Student: The target is the RapGH repressor from Flavobacteriales: MTLTPEKIEFLKSFGKRIETLRNEKKLSLRQLSQNCDIDYSDISKIEKGLRNIQISTILELAKGLDIQPKQLFDFETDKS

The starting antibody Fv, numbered sequentially along each chain, is: VH: EVQLVESGGGLVQPGGSLRLSCAASGFTFSRFYMTWVRQAPGKGLEWVSVIKTSGSTDYADSVKGRFTISRHNSKNTLFLQMNSLRAEDTAVYYCARSTPAGRMRVWGQGTTVTVSS VL: DIQMTQSPSSLSASVGDRVTITCRASQSVGYFLNWYQQKPGKAPKLLIFAASGLQTGAPSRFSGSGSGTDFTLTISSLQPEDFATYYCQQTYDDPSLTFGQGTKLEIK

Here is the predicted structure of the unmutated complex.
Amino acid sequence: MTLTPEKIEFLKSFGKRIETLRNEKKLSLRQLSQNCDIDYSDISKIEKGLRNIQISTILELAKGLDIQPKQLFDFETDKS
Amino acid sequence: EVQLVESGGGLVQPGGSLRLSCAASGFTFSRFYMTWVRQAPGKGLEWVSVIKTSGSTDYADSVKGRFTISRHNSKNTLFLQMNSLRAEDTAVYYCARSTPAGRMRVWGQGTTVTVSS
Amino acid sequence: DIQMTQSPSSLSASVGDRVTITCRASQSVGYFLNWYQQKPGKAPKLLIFAASGLQTGAPSRFSGSGSGTDFTLTISSLQPEDFATYYCQQTYDDPSLTFGQGTKLEIK
Repeated sequence: MTLTPEKIEFLKSFGKRIETLRNEKKLSLRQLSQNCDIDYSDISKIEKGLRNIQISTILELAKGLDIQPKQLFDFETDKS
Repeated sequence: EVQLVESGGGLVQPGGSLRLSCAASGFTFSRFYMTWVRQAPGKGLEWVSVIKTSGSTDYADSVKGRFTISRHNSKNTLFLQMNSLRAEDTAVYYCARSTPAGRMRVWGQGTTVTVSS
Repeated sequence: DIQMTQSPSSLSASVGDRVTITCRASQSVGYFLNWYQQKPGKAPKLLIFAASGLQTGAPSRFSGSGSGTDFTLTISSLQPEDFATYYCQQTYDDPSLTFGQGTKLEIK
């Protein structure tokens, strides 16, 4: 089973939240990658909503952005 | 009831300025992206601008440098400041509540801007 | 910019017909494609999100399919209230959120 439309949209919104936080911290993809154990090309795919990721990847992103993990989820999905 | 109401449209001459407002109610305004979409007479929908929850903005190339989107979260109000107006800016302007994924579920009824000599 | 081209630009159909409208992207947009319905003098109304997700409140006779560059909106049995203009919208890329030119569905 591929991802449902709701999950597809969630990954897109999550990726956009990551991109927004990275830009607020004035970090390039490469600079964020240097701060955590995620390759910059994978970060790029995550930001575009193209990767379904593990919860441990969320911890790495929060570490790289120097934020609490809960801040990665501060966005609305608008119930379907 | 979730509601968006645009105002501020009217007739303006080329080179003029106009400020549109969008009053929001029935939801937590500060938690959503807000978007302007326009529709020229007899034409399709054209995305104009978005303002994110962080306050950062993006614009369509056709309006970049001339239009400024802004929001007052405490007043539940979205704005579009339109400067250096051209005939091709003639349209109905809609505000819409949107998500980072770009889903636009809630729309206002629109306000009409006519740019004519 | 990603160009979104709809086909047909207009069509006439009868109540009860099965109607198919297509949308083609100039480059892949994955599943990031929405469909809207707009009636004269009214704001657009969201029908389909993420290619195939039916928006709550939209009639079940509407369905969406496709991915990448080719997308389809289907109305299984046309009702009188379905005569409107339909727009696709890509939500994949910047400057973003480009709409197709619209497909006008008229009563035969």

Tutor: Every structure and binding effect discussed here is inferred by computation, not observed in an experiment.

Student: What happens with VH A101S+R105D and VL F32Y+L54R?

Tutor: VH Ala101 touches the target's Glu9, Lys12 and Ser13; residues I name without VH or VL are always the target's. VH Arg105 forms a salt bridge with Asp78, VL Phe32 lies against Ile8 and Lys12, and VL Leu54 has no stable contact. The calculation strongly disfavors this mutant. VH Ser101 and VL Tyr32 find hydrogen bonds, but VH Asp105 puts negative charge beside Asp78, which also loses its bridge to VH Arg97. Repulsion is the likeliest culprit.

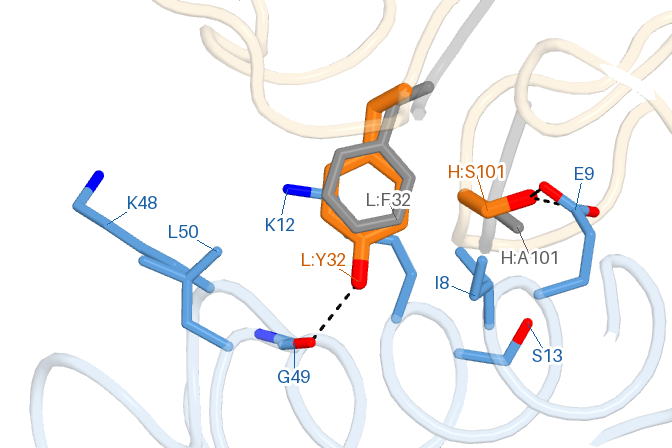
VL F32Y and VH A101S near Ile8, Glu9, Lys12 and Gly49, with old side chains gray, new ones orange and target residues blue. These views use one predicted model apiece and draw its polar contacts as dashes; the text counts only contacts that most of the models share.

Student: And VH R97Y with VL A50Y?

Tutor: VH Arg97 pairs with Asp78, and VL Ala50 sits against Pro5 and Ile8. The pair is disfavored. The tyrosines hydrogen-bond to Asp78 and Glu9, respectively, but VH Ala101 loses Glu9 and its bond to Ser13. A neutral ring may be a poor substitute for the salt bridge, or VL Tyr50 may crowd CDR-H3.

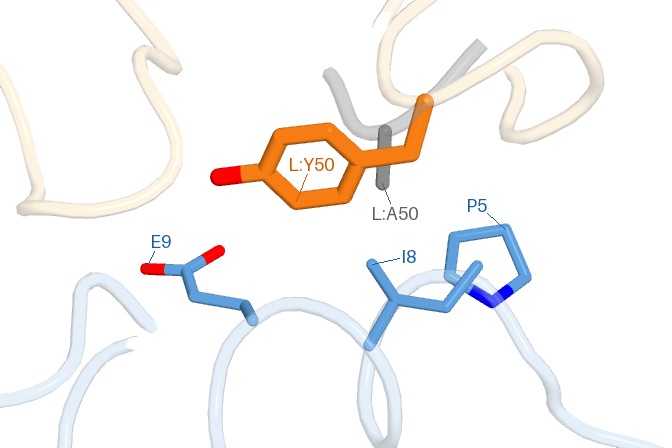
VL A50Y beside Pro5, Ile8 and Glu9.

Student: What about VH S54N with VL Y31E+F32D+F49Q?

Tutor: VH Ser54 only grazes Thr20 and Glu24. The VL aromatics cover a helix: Tyr31 on Ile8, Phe32 on Ile8 and Lys12, and the framework residue Phe49 on Pro5, Glu6 and Glu9. This mutant is heavily disfavored, and no reliable bound arrangement emerges. Polar side chains presumably cannot shield Pro5 and Ile8 as the rings do.

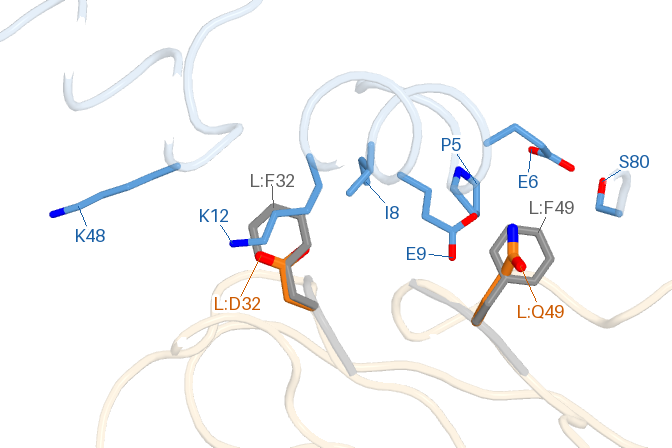
VL F32D and F49Q, overlaid on the earlier design's pose, near Pro5, Glu6, Ile8, Glu9 and Lys12.

Student: How does VH R103T with VL T91V fare?

Tutor: VH Arg103 bridges to Glu9 and bonds to the Asp78 backbone, while VL Thr91 just brushes Lys12. The calculation favors this mutant, which becomes the working design. VH Thr103 hydrogen-bonds to Glu9, and VH Arg105 switches its bridge from Asp78 to Glu9. The shorter residue may give that arginine room, though VL Val91, still only brushing Lys12, could contribute.

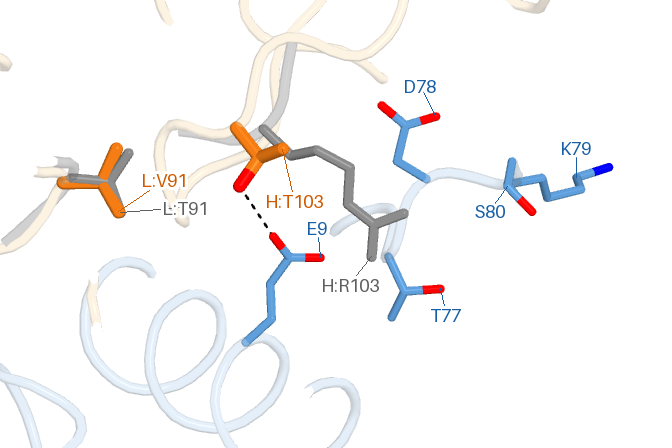
VH R103T and VL T91V, with Glu9, Asp78 and Lys79.

Student: What if that design gets VH F32W+R97G and VL F49S+S52G?

Tutor: VH Phe32 contacts Glu76 and Asp78, VH Arg97 bridges to Asp78, VL Phe49 covers Pro5, Glu6 and Glu9, and VL Ser52 skims Pro5. The result is strongly disfavored. VH Trp32 keeps only Glu76, VH Gly97 holds nothing, and VL Ser49 hardly reaches the target. Losing a charge pair and an aromatic cover together probably explains it.

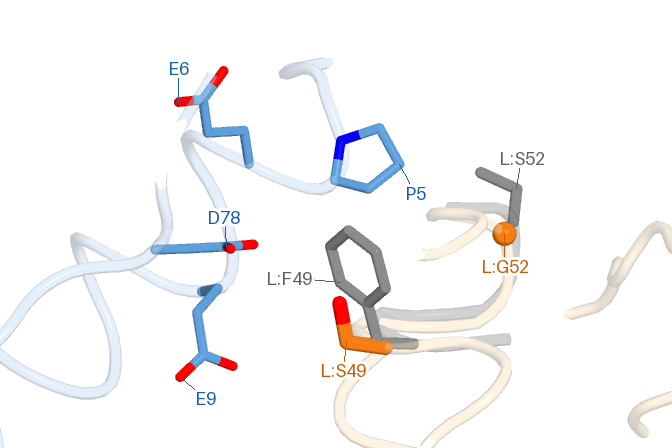
VL F49S and S52G near Pro5, Glu6, Glu9 and Asp78.

Student: And VH F32H+R97P+P100K with VL F49V?

Tutor: Three of those sites are the ones just described; VH Pro100 rests on Ser13, Lys16 and Phe75. Again the calculation disfavors the mutant by a wide margin. VH His32 and Pro97 lack their predecessors' hold on Asp78, and VL Val49 keeps only Glu9. VH Lys100 extends to Arg17, but brings positive charge to an already basic spot. Any of these could hurt.

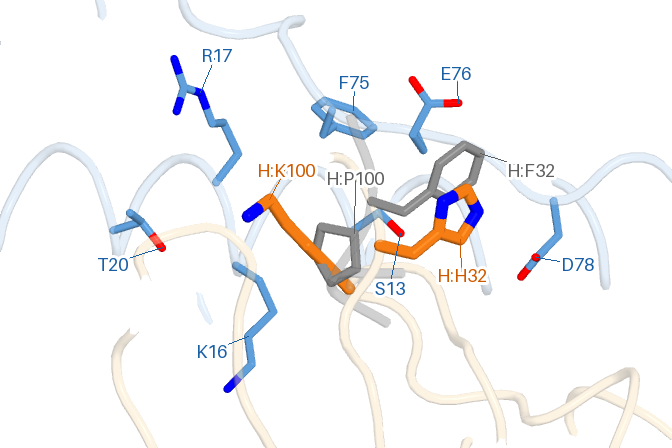
VH P100K and F32H among Ser13, Lys16, Arg17, Phe75, Glu76 and Asp78.

Student: What does VL F32Y+T56N do?

Tutor: VL Phe32 now nestles among Ile8, Lys12, Gly49 and Leu50, and VL Thr56 hydrogen-bonds to Ser80. The calculation is essentially indifferent, so the working design stays. VL Tyr32 bonds to the backbones of Ile8 and Gly49, while VL Asn56 touches Ser80 without a hydrogen bond. Gain and loss may cancel, or both may matter little.

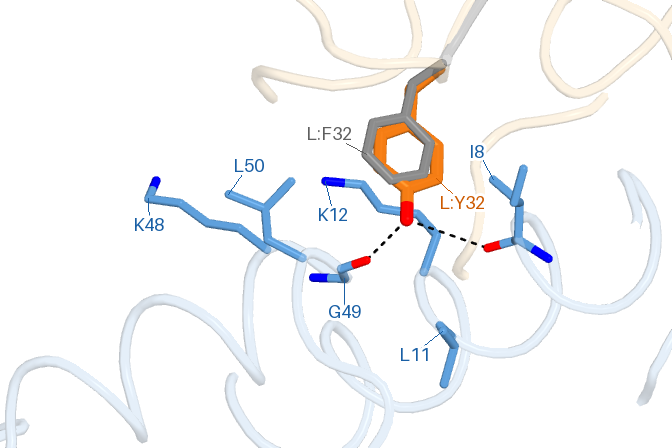
VL F32Y surrounded by Ile8, Lys12, Gly49 and Leu50.

Student: How about VH F32A+T99H with VL S52R+D94S?

Tutor: VH Phe32 contacts Glu76 and Asp78, VH Thr99 touches Asp78, VL Ser52 skims Pro5, and VL Asp94 pairs with Lys16. This combination is disfavored. VH His99 adds Glu9 and Thr77, and VL Arg52 reaches the Leu3 backbone. However, VH Ala32 loses contact, VL Ser94 offers Lys16 only a hydrogen bond, and VH Ala101 slips off Glu9. The lost ring and salt bridge plausibly outweigh the additions.

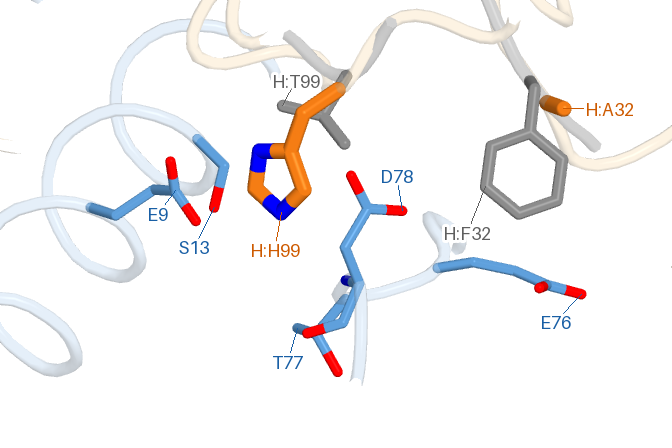
VH T99H and F32A near Glu9, Glu76, Thr77 and Asp78.

Student: And VH A101T with VL Q55E?

Tutor: VH Ala101 fits against Glu9, Lys12 and Ser13, bonding to the last through its backbone; VL Gln55 lightly touches Ser80. The calculation disfavors the pair. VL Glu55 settles against Ser80, but VH Thr101 and Pro100 both lose Ser13. A branched side chain may fit poorly against this helix, or the added acid may be unwelcome near the acidic tail.

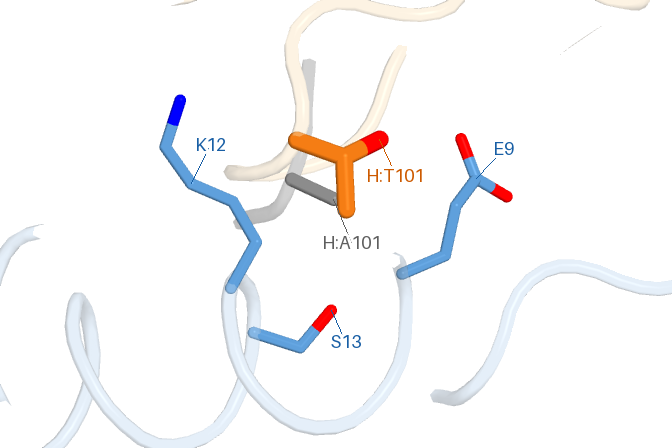
VH A101T against Glu9, Lys12 and Ser13.

Student: What comes of VH F32R+P100H?

Tutor: VH Phe32 lies against Glu76 and Asp78, and VH Pro100 against Ser13, Lys16 and Phe75. The mutant is disfavored, even though VH Arg32 bridges to Asp78 and VH His100 keeps the proline's partners. VH Ala101 loses Glu9 and some contact with Ser13, hinting at a shifted loop, but the contacts give no clear explanation.

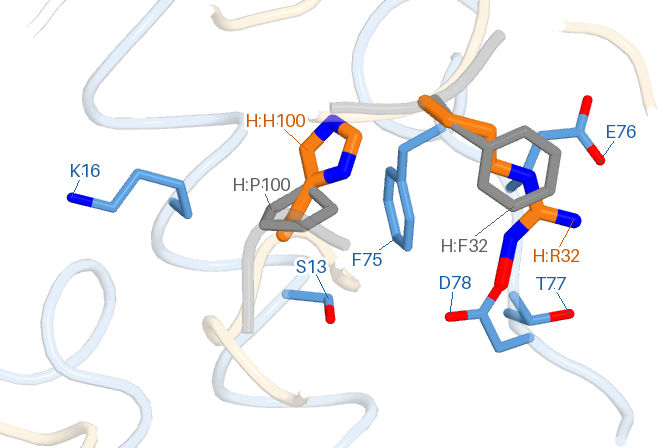
VH P100H and F32R near Ser13, Lys16, Phe75, Glu76 and Asp78.

Student: What about VH P100Q with VL G30Y?

Tutor: VH Pro100 has those same partners, and VL Gly30 has no steady one. This mutant is favored and takes over as the working design. VH Gln100 keeps the proline's contacts and hydrogen-bonds to the Ser13 backbone, while VH Ala101 lets go of Ser13. VL Tyr30 reaches Leu50. The new bond, the added hydrophobic contact or both could be responsible.

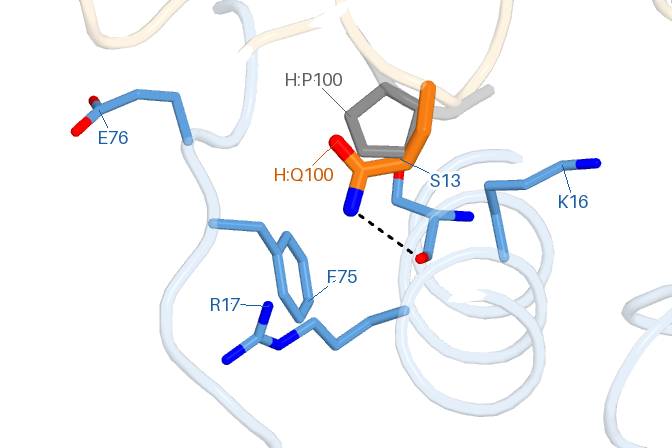
VH P100Q beside Ser13, Lys16 and Phe75.

Student: From there, how does VH F32Y with VL V29I compare?

Tutor: VH Phe32 now touches only Glu76, and VL Val29 makes no lasting contact. The pair is neither favored nor disfavored, and is not kept. VH Tyr32 also reaches Asp78, and VL Ile29 stays off the target. Both conservative replacements seem tolerated.

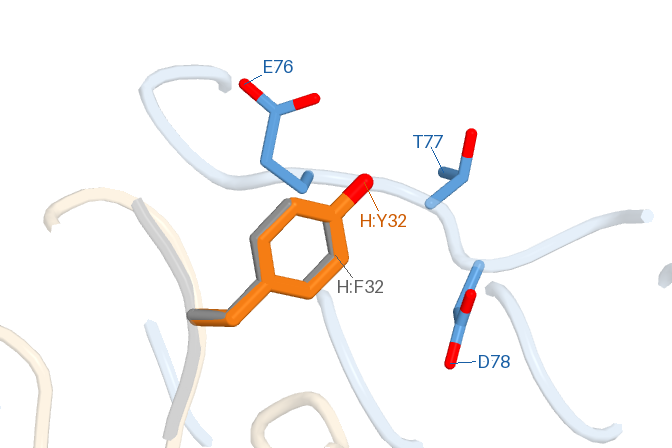
VH F32Y next to Glu76, Thr77 and Asp78.

Student: And VH Q100W with VL F49Y?

Tutor: VH Gln100 has its bond to Ser13, and VL Phe49 lies against Pro5, Glu6 and Ser80. The calculation disfavors this mutant. VL Tyr49 gains hydrogen bonds to Glu6 and Ser80. VH Trp100 stretches to Arg17 but lacks the glutamine's bond, and VH Thr99 loses Glu76. The bulky indole may displace the loop, though the tyrosine cannot be cleared.

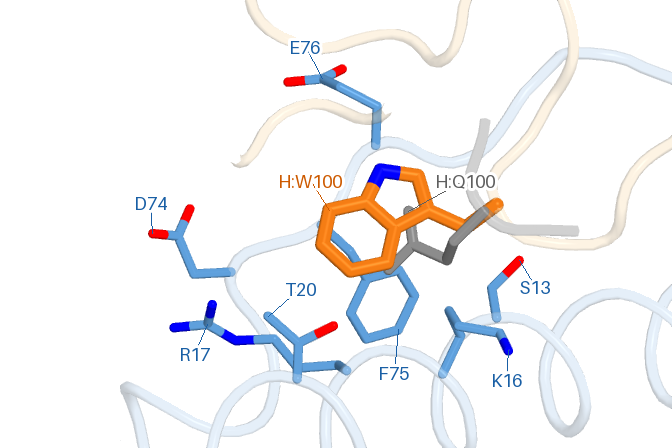
VH Q100W among Ser13, Lys16, Arg17 and Phe75.

Student: What happens with VH T103R+R105D?

Tutor: VH Thr103 hydrogen-bonds to Glu9; VH Arg105 bridges to Glu9 and bonds to the backbones of Asp78 and Lys79. The mutant is sharply disfavored. VH Arg103 bridges to both Glu9 and Asp78, yet VH Asp105 holds nothing, and VH Arg97 and Thr99 lose Asp78. As in the first mutant, an acid at VH 105 appears to disrupt this acidic site's contacts.

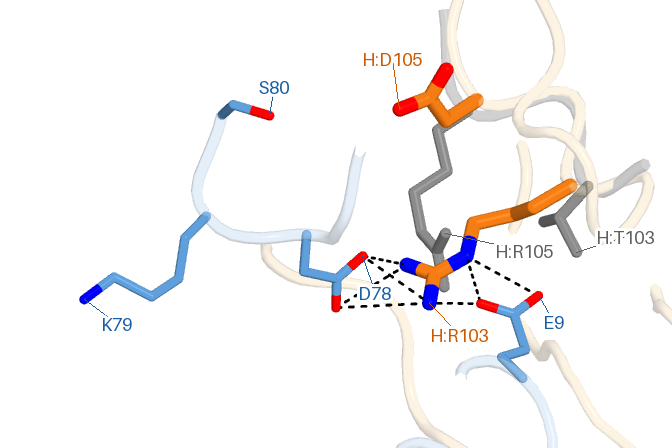
VH R105D and T103R near Glu9, Asp78, Lys79 and Ser80.

Student: What about VH F32Y+K52S+G102L with VL L54R?

Tutor: VH Phe32 touches Glu76, and the other three have no stable contact. The calculation favors this mutant, making it the working design. VH Tyr32 keeps Glu76, VH Leu102 grazes Lys12, and VH Ser52 and VL Arg54 stay off the target. Nearby, VH Arg105 now bridges to Asp78 as well as Glu9, and VH Thr99 gains Thr77. The benefit looks indirect: perhaps leucine steadies CDR-H3, or removing VH Lys52 eases repulsion from Lys16, its neighbor in the starting design.

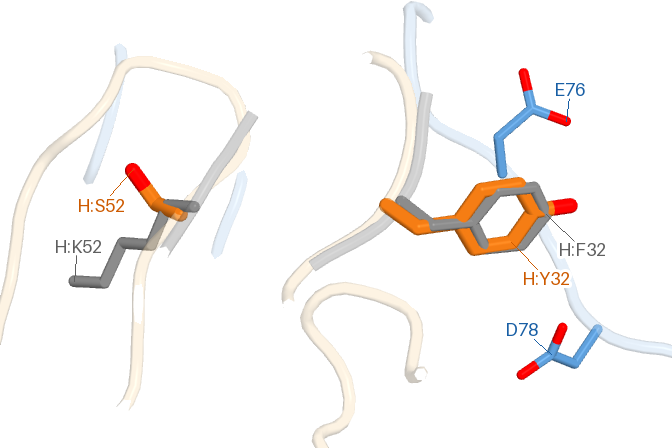
VH F32Y and K52S, with Glu76 and Asp78.

Student: And VH R105K with VL S52Y?

Tutor: VH Arg105 spans Glu9 and Asp78, and VL Ser52 skims Pro5. These replacements are disfavored. VL Tyr52 reaches Met1, Leu3, Pro5 and Ile8, but VH Lys105 merely touches Asp78, with neither salt bridge. Lysine's single amino group probably cannot span the acids as arginine's broad guanidinium does.

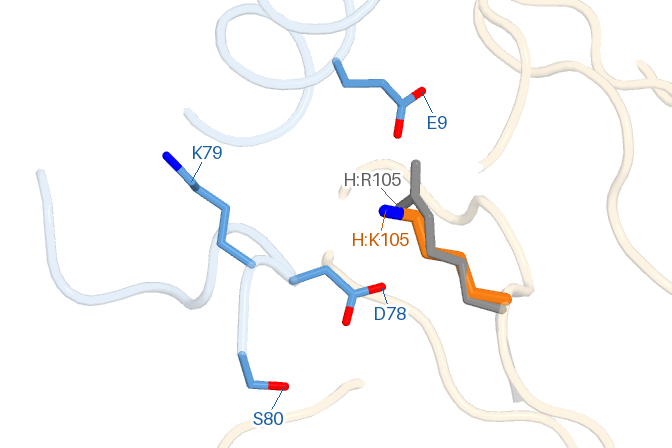
VH R105K near Glu9 and Asp78.

Student: Which design comes out best overall?

Tutor: The one carrying VH F32Y+K52S+P100Q+G102L+R103T and VL G30Y+L54R+T91V. The calculation strongly favors it over the start and models its interface confidently. Its sequence is: VH: EVQLVESGGGLVQPGGSLRLSCAASGFTFSRYYMTWVRQAPGKGLEWVSVISTSGSTDYADSVKGRFTISRHNSKNTLFLQMNSLRAEDTAVYYCARSTQALTMRVWGQGTTVTVSS VL: DIQMTQSPSSLSASVGDRVTITCRASQSVYYFLNWYQQKPGKAPKLLIFAASGRQTGAPSRFSGSGSGTDFTLTISSLQPEDFATYYCQQVYDDPSLTFGQGTKLEIK

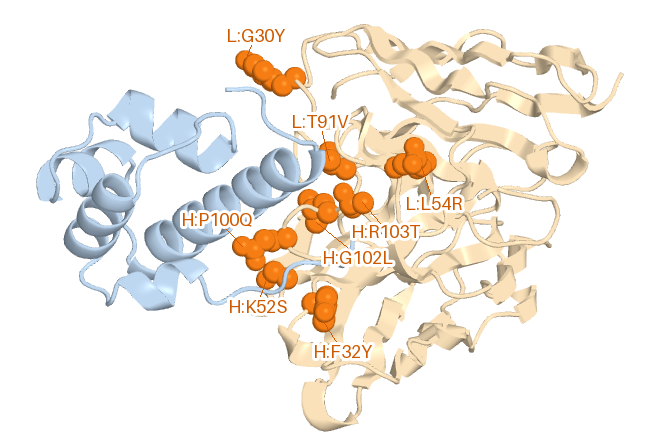
The whole final complex, with the target pale blue, the binder pale orange and side chains that differ from the start as orange spheres.

Student: So what does this target want from a binder?

Tutor: The predictions favor arginines facing its acids: VH Arg31 at Asp74 and Glu76, VH Arg97 at Asp78, and VH Arg105 between Glu9 and Asp78. In CDR-H3 they favor glutamine at VH 100 for the Ser13 backbone, a small alanine at VH 101, and threonine at VH 103 for Glu9. Aromatics at VL 30, 31, 32 and 49 cover Leu50, Ile8 and Pro5, phenylalanine or tyrosine suits VH 32 against Glu76, and VL Asp94 complements Lys16.

They disfavor designs with an acid or lysine at VH 105, without VH Arg97, or with small or polar residues replacing the VL rings. Extra contacts from bulkier side chains often fail to compensate for losses elsewhere. Since every mutant combines replacements, each preference for a single position remains an inference.